# Designing a minibinder against Alg14

The target is the oligosaccharide biosynthesis protein Alg14 from Enterococcus lactis.

Target sequence: PSIRSLDVWSGKDLLQSEFIKSARQQLANYQLIVFLDYGFDMEMARRVRPFTNAKIVLFFWNHFKAEHEAMLKQAQDEPAIDEIYHFDFLEAKELGSSEPKTDLFFGATNNGRKERAEKYKQEFTKRGVTTNYFILPLRGNEQPGYLTYEEYLKKTGESSGILELLREGQQGVTLRTFESMYFQKKLVTDNQAIAHYQF

Starting binder sequence: MSIFGPIGESPEELVEALMEEFAEQVLDEIDDMPIAEEDREKYIIFQLVIFLNFLLRYLRNRDDDDDDIFYNFIFAALLQ

Here is the predicted structure of the unmutated complex.
Amino acid sequence: PSIRSLDVWSGKDLLQSEFIKSARQQLANYQLIVFLDYGFDMEMARRVRPFTNAKIVLFFWNHFKAEHEAMLKQAQDEPAIDEIYHFDFLEAKELGSSEPKTDLFFGATNNGRKERAEKYKQEFTKRGVTTNYFILPLRGNEQPGYLTYEEYLKKTGESSGILELLREGQQGVTLRTFESMYFQKKLVTDNQAIAHYQF
Amino acid sequence: MSIFGPIGESPEELVEALMEEFAEQVLDEIDDMPIAEEDREKYIIFQLVIFLNFLLRYLRNRDDDDDDIFYNFIFAALLQ
Repeated sequence: PSIRSLDVWSGKDLLQSEFIKSARQQLANYQLIVFLDYGFDMEMARRVRPFTNAKIVLFFWNHFKAEHEAMLKQAQDEPAIDEIYHFDFLEAKELGSSEPKTDLFFGATNNGRKERAEKYKQEFTKRGVTTNYFILPLRGNEQPGYLTYEEYLKKTGESSGILELLREGQQGVTLRTFESMYFQKKLVTDNQAIAHYQF
Repeated sequence: MSIFGPIGESPEELVEALMEEFAEQVLDEIDDMPIAEEDREKYIIFQLVIFLNFLLRYLRNRDDDDDDIFYNFIFAALLQ
């Protein structure tokens, strides 16, 4: 099981009848659709709703103003909208910002990294740097599997920093890099594409 | 794709490129994250929180007079 696509759309296109007609089959395939609040028109969600079983989410990422409060009230009663989120998501900040208990957290599926991670752990231990590794083996043994979202955030918050070990061929600025910036955690990484390490 | 984009892009074109790069990173990384399948939606939304916080800060630094940023984009995901 995996994500097959994560697409970016222009909301203005959804107000055009010919665009909606051409997009119907694609819309039927989605399981999650997230509208951002800027430029959002409730008609966009209403036009999409009949062609998809996706969870439709309205995401407020700007500071509230009077017009945003009215949109929020409308969205709370709008059948086309399943959930509403705000960018200042207090639960996530609290879970990811707790007092650290270890120096570095690394959570991943193995994907060829476990042996390298253990070598780094030995070097970290020599330097007095503690680690909290959560590296999943193959699915199907009797051990507990994946973390909930809240457990992952809690592990992030309980570490002073985040360790990143890239998969073979992995490129670009990673999700862990963005997480480190958001939670103001140090990042220790083997990603040469970023210009410097935060340690 | 670089988060800086080609020189001369409009702010809207830059935001679209950054959103697409972010979406590509999520697609590339989500199956390797140790997050339960039933929580992947929450995790994707949280990654949007993180990314949009970064993006909003970056855009405001480029335009000190603009309190409202009007970029109308939608993420749509096909999950298994």

All structures and binding changes described here are computational predictions, not experimental observations.

## Round 1: E20→Y/Y43→F/L48→V

These mutations leave predicted binding about the same, so the starting design remains the running best. In the binder's second helix, F43 lacks the hydroxyl that bonded to target E179, but its ring stays against target L175, suggesting that this hydrogen bond is dispensable. Nearby, V48 reaches target L36, while Y20 in the first helix gives up the glutamate's contact with target V8.

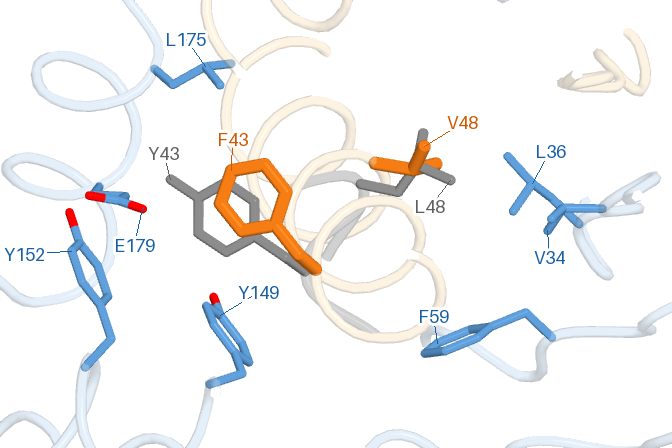
Y43→F and L48→V near target L36, L175 and E179, with old side chains gray, new ones orange and target residues blue. Each close-up shows one of several predicted models, with close polar atoms joined by dashes; the text goes by what most predictions agree on, which may be fewer bonds.

## Round 2: A36→V/N53→D/D68→P

The calculation has no real preference here, and the running best stands. Binder position 36, in the loop between the helices, holds target L147 through a backbone hydrogen bond. Valine keeps it and adds contact with target Y146 and T148, to no net benefit. In the later loop, P68 settles against target Y38, while D53 in the second helix only grazes target W61.

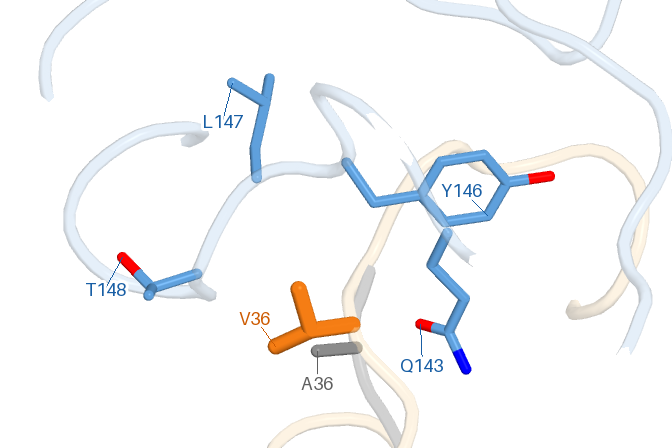
A36→V beside target Y146, L147 and T148.

## Round 3: D32→H/Q47→N/I74→W

Predicted binding is essentially unchanged, and nothing is kept. At the end of the binder's first helix, H32 loses the salt bridge to target R167, though binder E29 forms one instead and may compensate. The shorter N47 drops its hydrogen bond to target E179. In the binder's strand, W74 preserves the backbone pairing with target W9 and lies among target L14, I33 and F35, so this site seems to have room for a large ring.

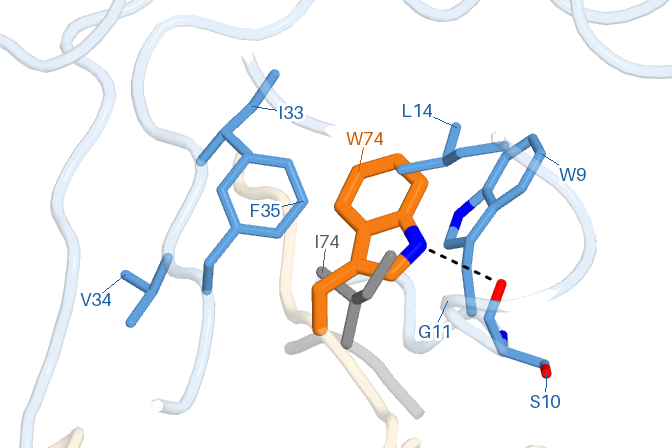
I74→W among target W9, L14, I33 and F35.

## Round 4: D31→N/N72→M/A76→E

This variant is a poorer predicted binder and is discarded. Binder N72, just before the strand, made hydrogen bonds to the backbone of target G11 and G39, and methionine keeps neither. E76 loses the pairing with target D7, and binder A77 loses its pairing with target Q31. The strand appears to be loosening, although either mutation could be responsible. Position 31 hardly meets the target before or after.

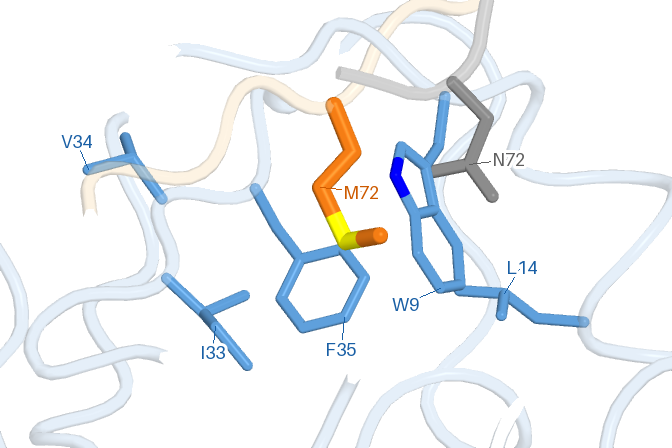
N72→M near target W9, V34 and F35, with the old binder laid onto the new pose.

## Round 5: A36→T/F46→Y/R60→Q

The calculation rates this about level with the running best, which stays. Binder F46 sits in a largely nonpolar pocket of target A92, Y149, L153, Y182 and F183. Tyrosine retains only A92 and Y149, and the contacts do not explain why this costs so little. T36 keeps the loop's backbone bond to target L147, and position 60 has no steady partner in either form.

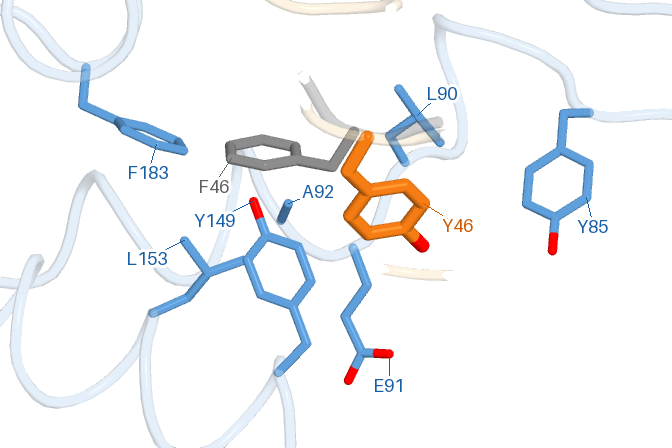
F46→Y with target A92, Y149, L153 and F183.

## Round 6: K42→L/F54→I/I74→Y

No appreciable change in binding is predicted, and the mutations are not retained. Binder Y74 keeps its pairing with target W9 but turns toward the target's Y38, G39 and F40 loop, hydrogen bonding to its backbone. In the second helix, L42 trades a salt bridge with target E150 for contact with target Y85, and I54 covers target F178 and M181 as phenylalanine did. Gains and losses may simply cancel.

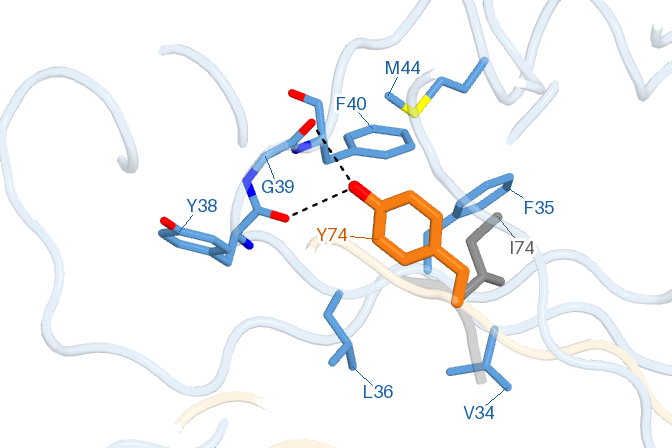
I74→Y beside target F35, Y38, G39 and F40.

## Round 7: F54→L/L56→F/I69→M

This design is expected to bind about as well as the running best and does not replace it. The second-helix mutations exchange one hydrophobic side chain for another and keep the same partners: target F178 and M181 for L54, target W61 for F56. In the following loop, M69 loses a backbone hydrogen bond to target Y38 with no evident net penalty.

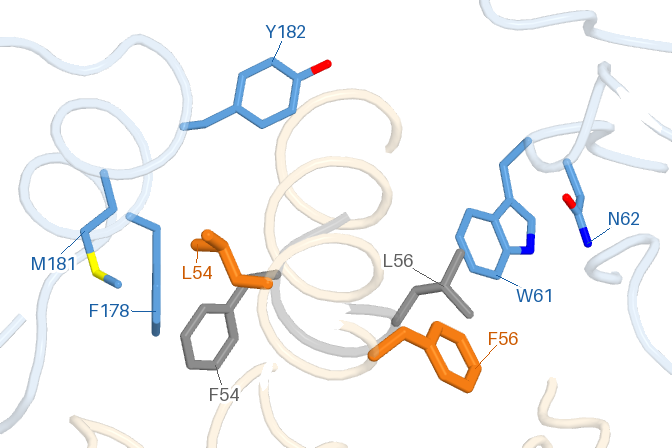
F54→L and L56→F with target W61, F178 and M181.

## Round 8: M19→Y/D39→F/D67→W

Together these are predicted to diminish binding, so they are dropped. Binder D39, early in the second helix, accepts a hydrogen bond from the backbone of target Y149. Phenylalanine stays against target T148 and Y149 but cannot make that bond, a plausible cause of the decline even though it removes a charge close to target E150. Y19 still meets target V8, and W67 only brushes target Y38.

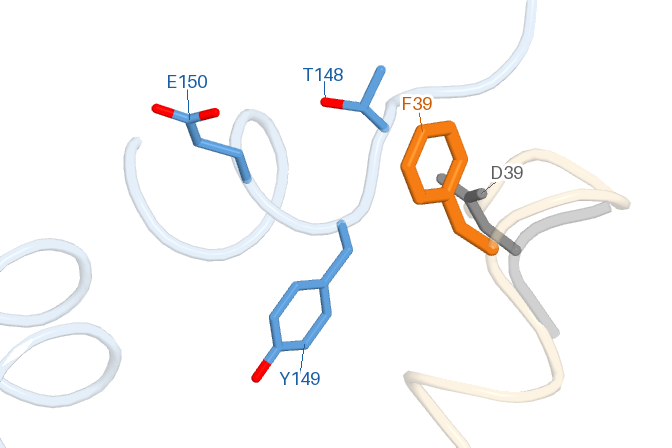
D39→F beside target T148, Y149 and E150.

## Round 9: M19→L/D32→N/F70→W

The result is a draw in the calculation, leaving the running best in place. Binder N32 keeps hydrogen bonds to target T109 and N111 but has no charge to pair with target R167. As with H32, binder E29 takes over that salt bridge, here engaging target R176 as well. L19 and W70 retain their respective partners, target V8 and Y38.

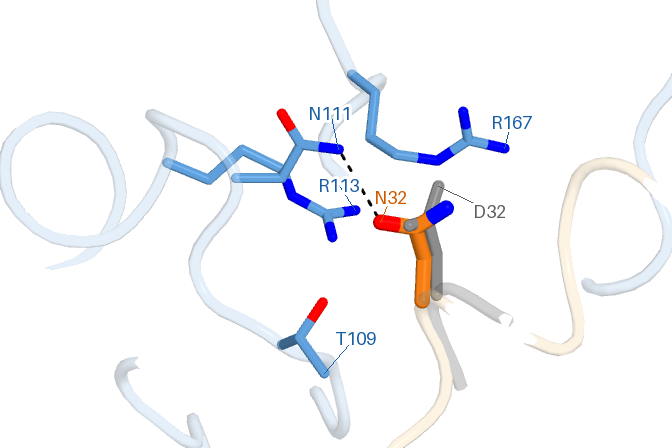
D32→N among target T109, N111, R113 and R167.

## Round 10: L27→A/N53→S/F73→N

Predicted binding holds steady, and none of these is carried forward. In the binder's strand, N73 still touches target V8, so an aromatic ring seems unnecessary there. A27 in the first helix gives up the leucine's packing with target I3 and S5, while its backbone bonds to target S2. S53 remains marginal to the interface.

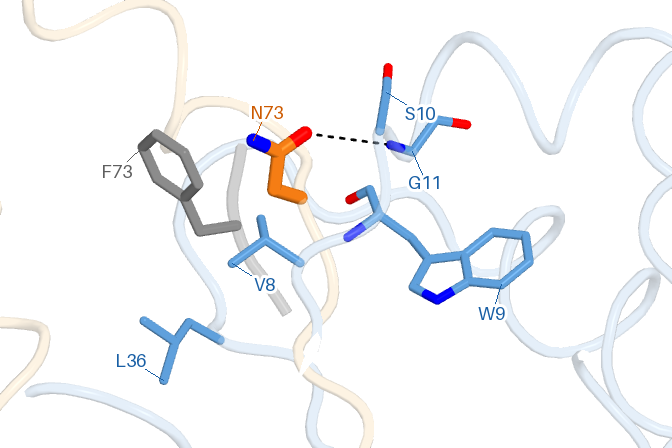
F73→N near target V8, W9 and S10.

## Round 11: E20→A/E29→R/L79→I

This combination is disfavored by the calculation and set aside. Binder E29 bonded to the backbone of target L175. Arginine loses that bond and brings a positive charge close to target R176. It does form a salt bridge with target E179, but binder Y43 loses its own contacts with target E179 and Y152. The charge reversal is a reasonable suspect, although A20 also leaves target V8, and I79 in the strand shifts from target I3 to L32.

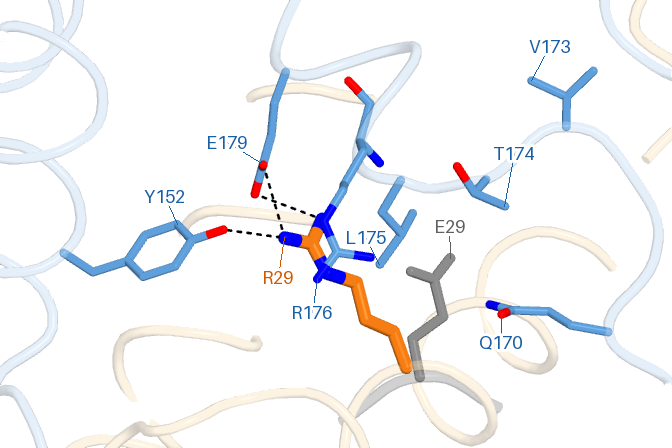
E29→R among target Y152, L175, R176 and E179.

## Round 12: F54→K/I69→Y/A76→G

Predicted binding scarcely moves, and the starting design is still the running best. Binder G76 loses contact with target Y30 but, unlike E76, preserves the pairing with target D7. Y69 has no steady partner, and K54 largely withdraws from target F178 and M181. The binder's own I3 moves onto those residues, perhaps making up the difference.

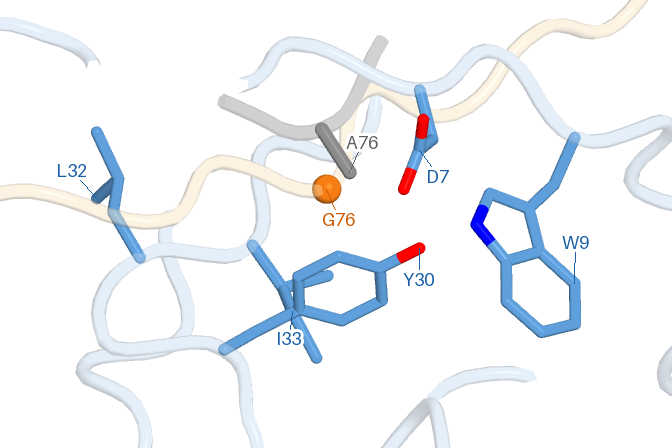
A76→G near target D7, W9 and Y30.

## Round 13: A76→L/L78→K/Q80→D

These mutations are predicted to boost binding, and the design becomes the running best. All lie in the binder's strand or just beyond it, and all keep their backbone pairing. L76 extends from target Y30 to W9 and I33, plausibly filling hydrophobic space that alanine left open. K78 adds contact with target Y30, and D80 gains a hydrogen bond to target S2 and a salt bridge with target R4. Their individual contributions cannot be separated.

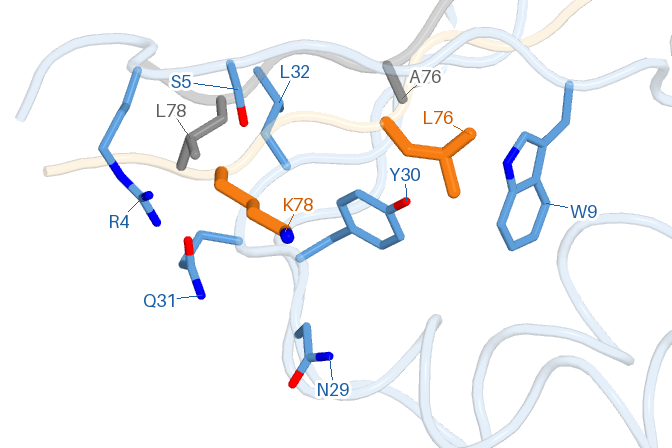
L78→K and A76→L with target R4, W9, N29 and Y30.

## Round 14: E16→L/E20→L/D31→Q

Compared with the new running best, this is expected to be a weaker binder, and it is not kept. The first-helix glutamates E16 and E20 bonded to the backbone of target S10 and V8, respectively. The leucines preserve the packing but cannot make those bonds, which may outweigh the relief of charge repulsion from target D13 and D7. Q31, like the aspartate, only skims target T109.

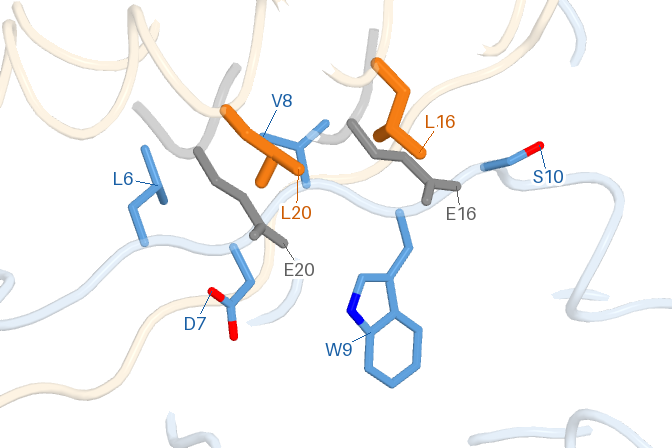
E16→L and E20→L along target D7, V8, W9 and S10.

## Round 15: Q25→E/V49→L/A77→V

This is a better predicted binder and takes over as the running best. In the strand, V77 keeps its pairing with target Q31 and L32 and adds target L6 to its nonpolar contacts. In the second helix, L49 moves from target L36 and W61 to the rings of target F59 and Y85. E25 in the first helix shifts its hydrogen bond from the backbone of target V173 to that of L175 and lies against T174 and L175. Slightly larger hydrophobic side chains may fit better, but E25 could matter as much.

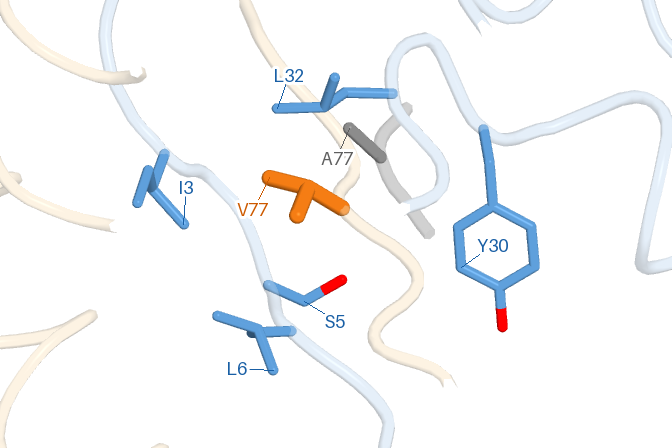
A77→V with target I3, L6 and L32.

## Round 16: E37→Q/Y43→V/I44→A

The calculation strongly disfavors this second-helix set, so the running best is unchanged. Binder Y43 lay against target Y149, Y152 and E179, whereas valine reaches only Y149. A44 all but abandons target S2 and I3, and Q37 loses a hydrogen bond to target N141. Since F43 was tolerated earlier, lost bulk at 43 and 44 is a likelier explanation than the missing hydroxyl.

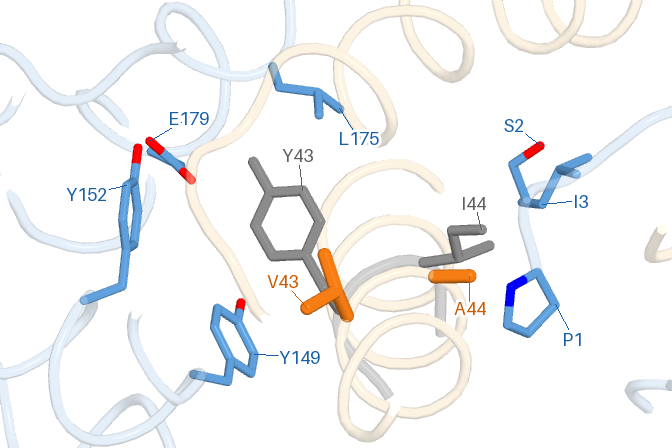
Y43→V and I44→A near target S2, I3, Y149, Y152 and E179.

## Round 17: D39→K/L49→Y/F75→M

This variant is expected to be a much weaker binder and is discarded. Binder K39, like F39, loses the hydrogen bond to the backbone of target Y149. M75 keeps the strand paired with target V34 but no longer reaches target V8 and L36, as the ring did. The bulkier Y49 leaves target Y85 for F87 and Y182 while staying on F59. Any of these changes could contribute.

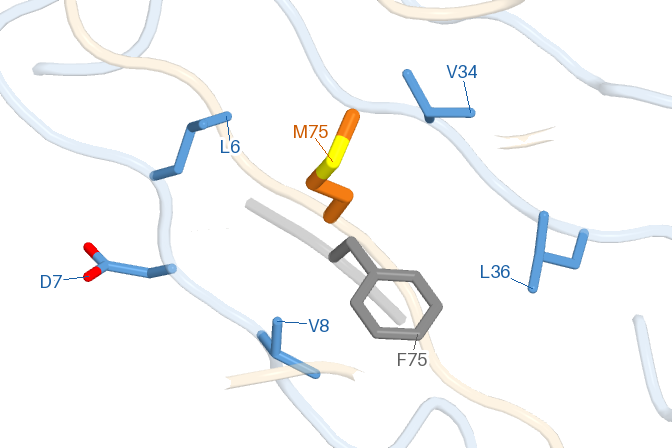
F75→M among target L6, V8, V34 and L36.

## Round 18: L48→E/L49→V/L56→W

These second-helix mutations are predicted to diminish binding sharply and are not adopted. Binder E48 puts a carboxylate against target L6, in nonpolar surroundings where losing water is probably costly. V49 returns from target F59 and Y85 to L36 and W61, while W56 loses the leucine's hold on that same pair. Valine at 49 served in the earlier designs, so the reversion alone seems unlikely to explain so large a drop.

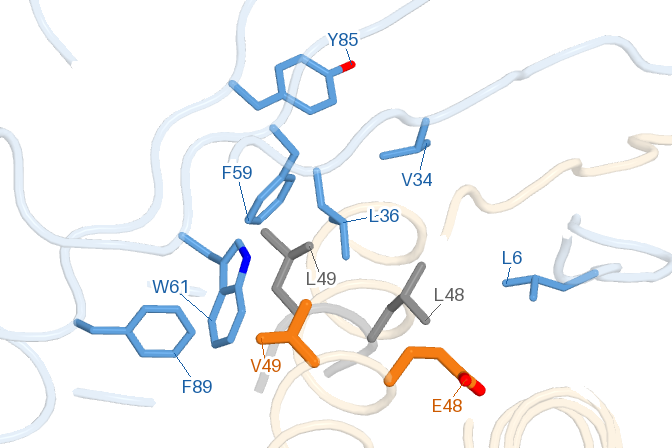
L49→V and L48→E with target L6, L36, F59, W61 and Y85.

## The overall best design

The best design comes from round 15. It carries Q25→E/V49→L/A76→L/A77→V/L78→K/Q80→D and is a far better predicted binder than the start, with a confidently modelled interface.

Final binder sequence: MSIFGPIGESPEELVEALMEEFAEEVLDEIDDMPIAEEDREKYIIFQLLIFLNFLLRYLRNRDDDDDDIFYNFIFLVKLD

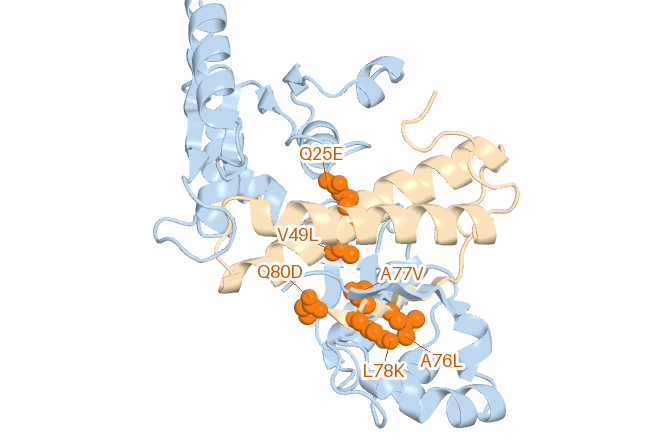
The final complex, with the target pale blue, the binder pale orange and the side chains that differ from the start as orange spheres.

## What Alg14 wants from a binder

Because the mutations came in groups, preferences at single positions are inferences. The predictions favor a binder strand, spanning positions 73 to 79, whose backbone pairs with target R4 to W9 on one side and Q31 to V34 on the other. They favor N72 at its entrance, a large hydrophobic residue at 74, phenylalanine at 75, leucine at 76 and valine at 77, followed by K78 and D80.

Along the binder's second helix, the predictions favor a hydrophobic face: an aromatic ring at 43 against target Y149 and Y152, isoleucine at 44 against target I3, a ring at 46 near target A92, and leucine at 49 against target F59 and Y85. Positions 36, 54 and 73 appear permissive.

Around this core, the favored design places acidic side chains where they can meet the target's backbone or its arginines: E25 at target L175, D39 at target Y149, and D28, E29 and D32 near target R167, although 32 tolerates neutral replacements. The predictions argue against shrinking 43 and 44 together, placing an acid at 48 or 76, reversing the charge at 29, replacing D39 or N72, and turning both E16 and E20 hydrophobic.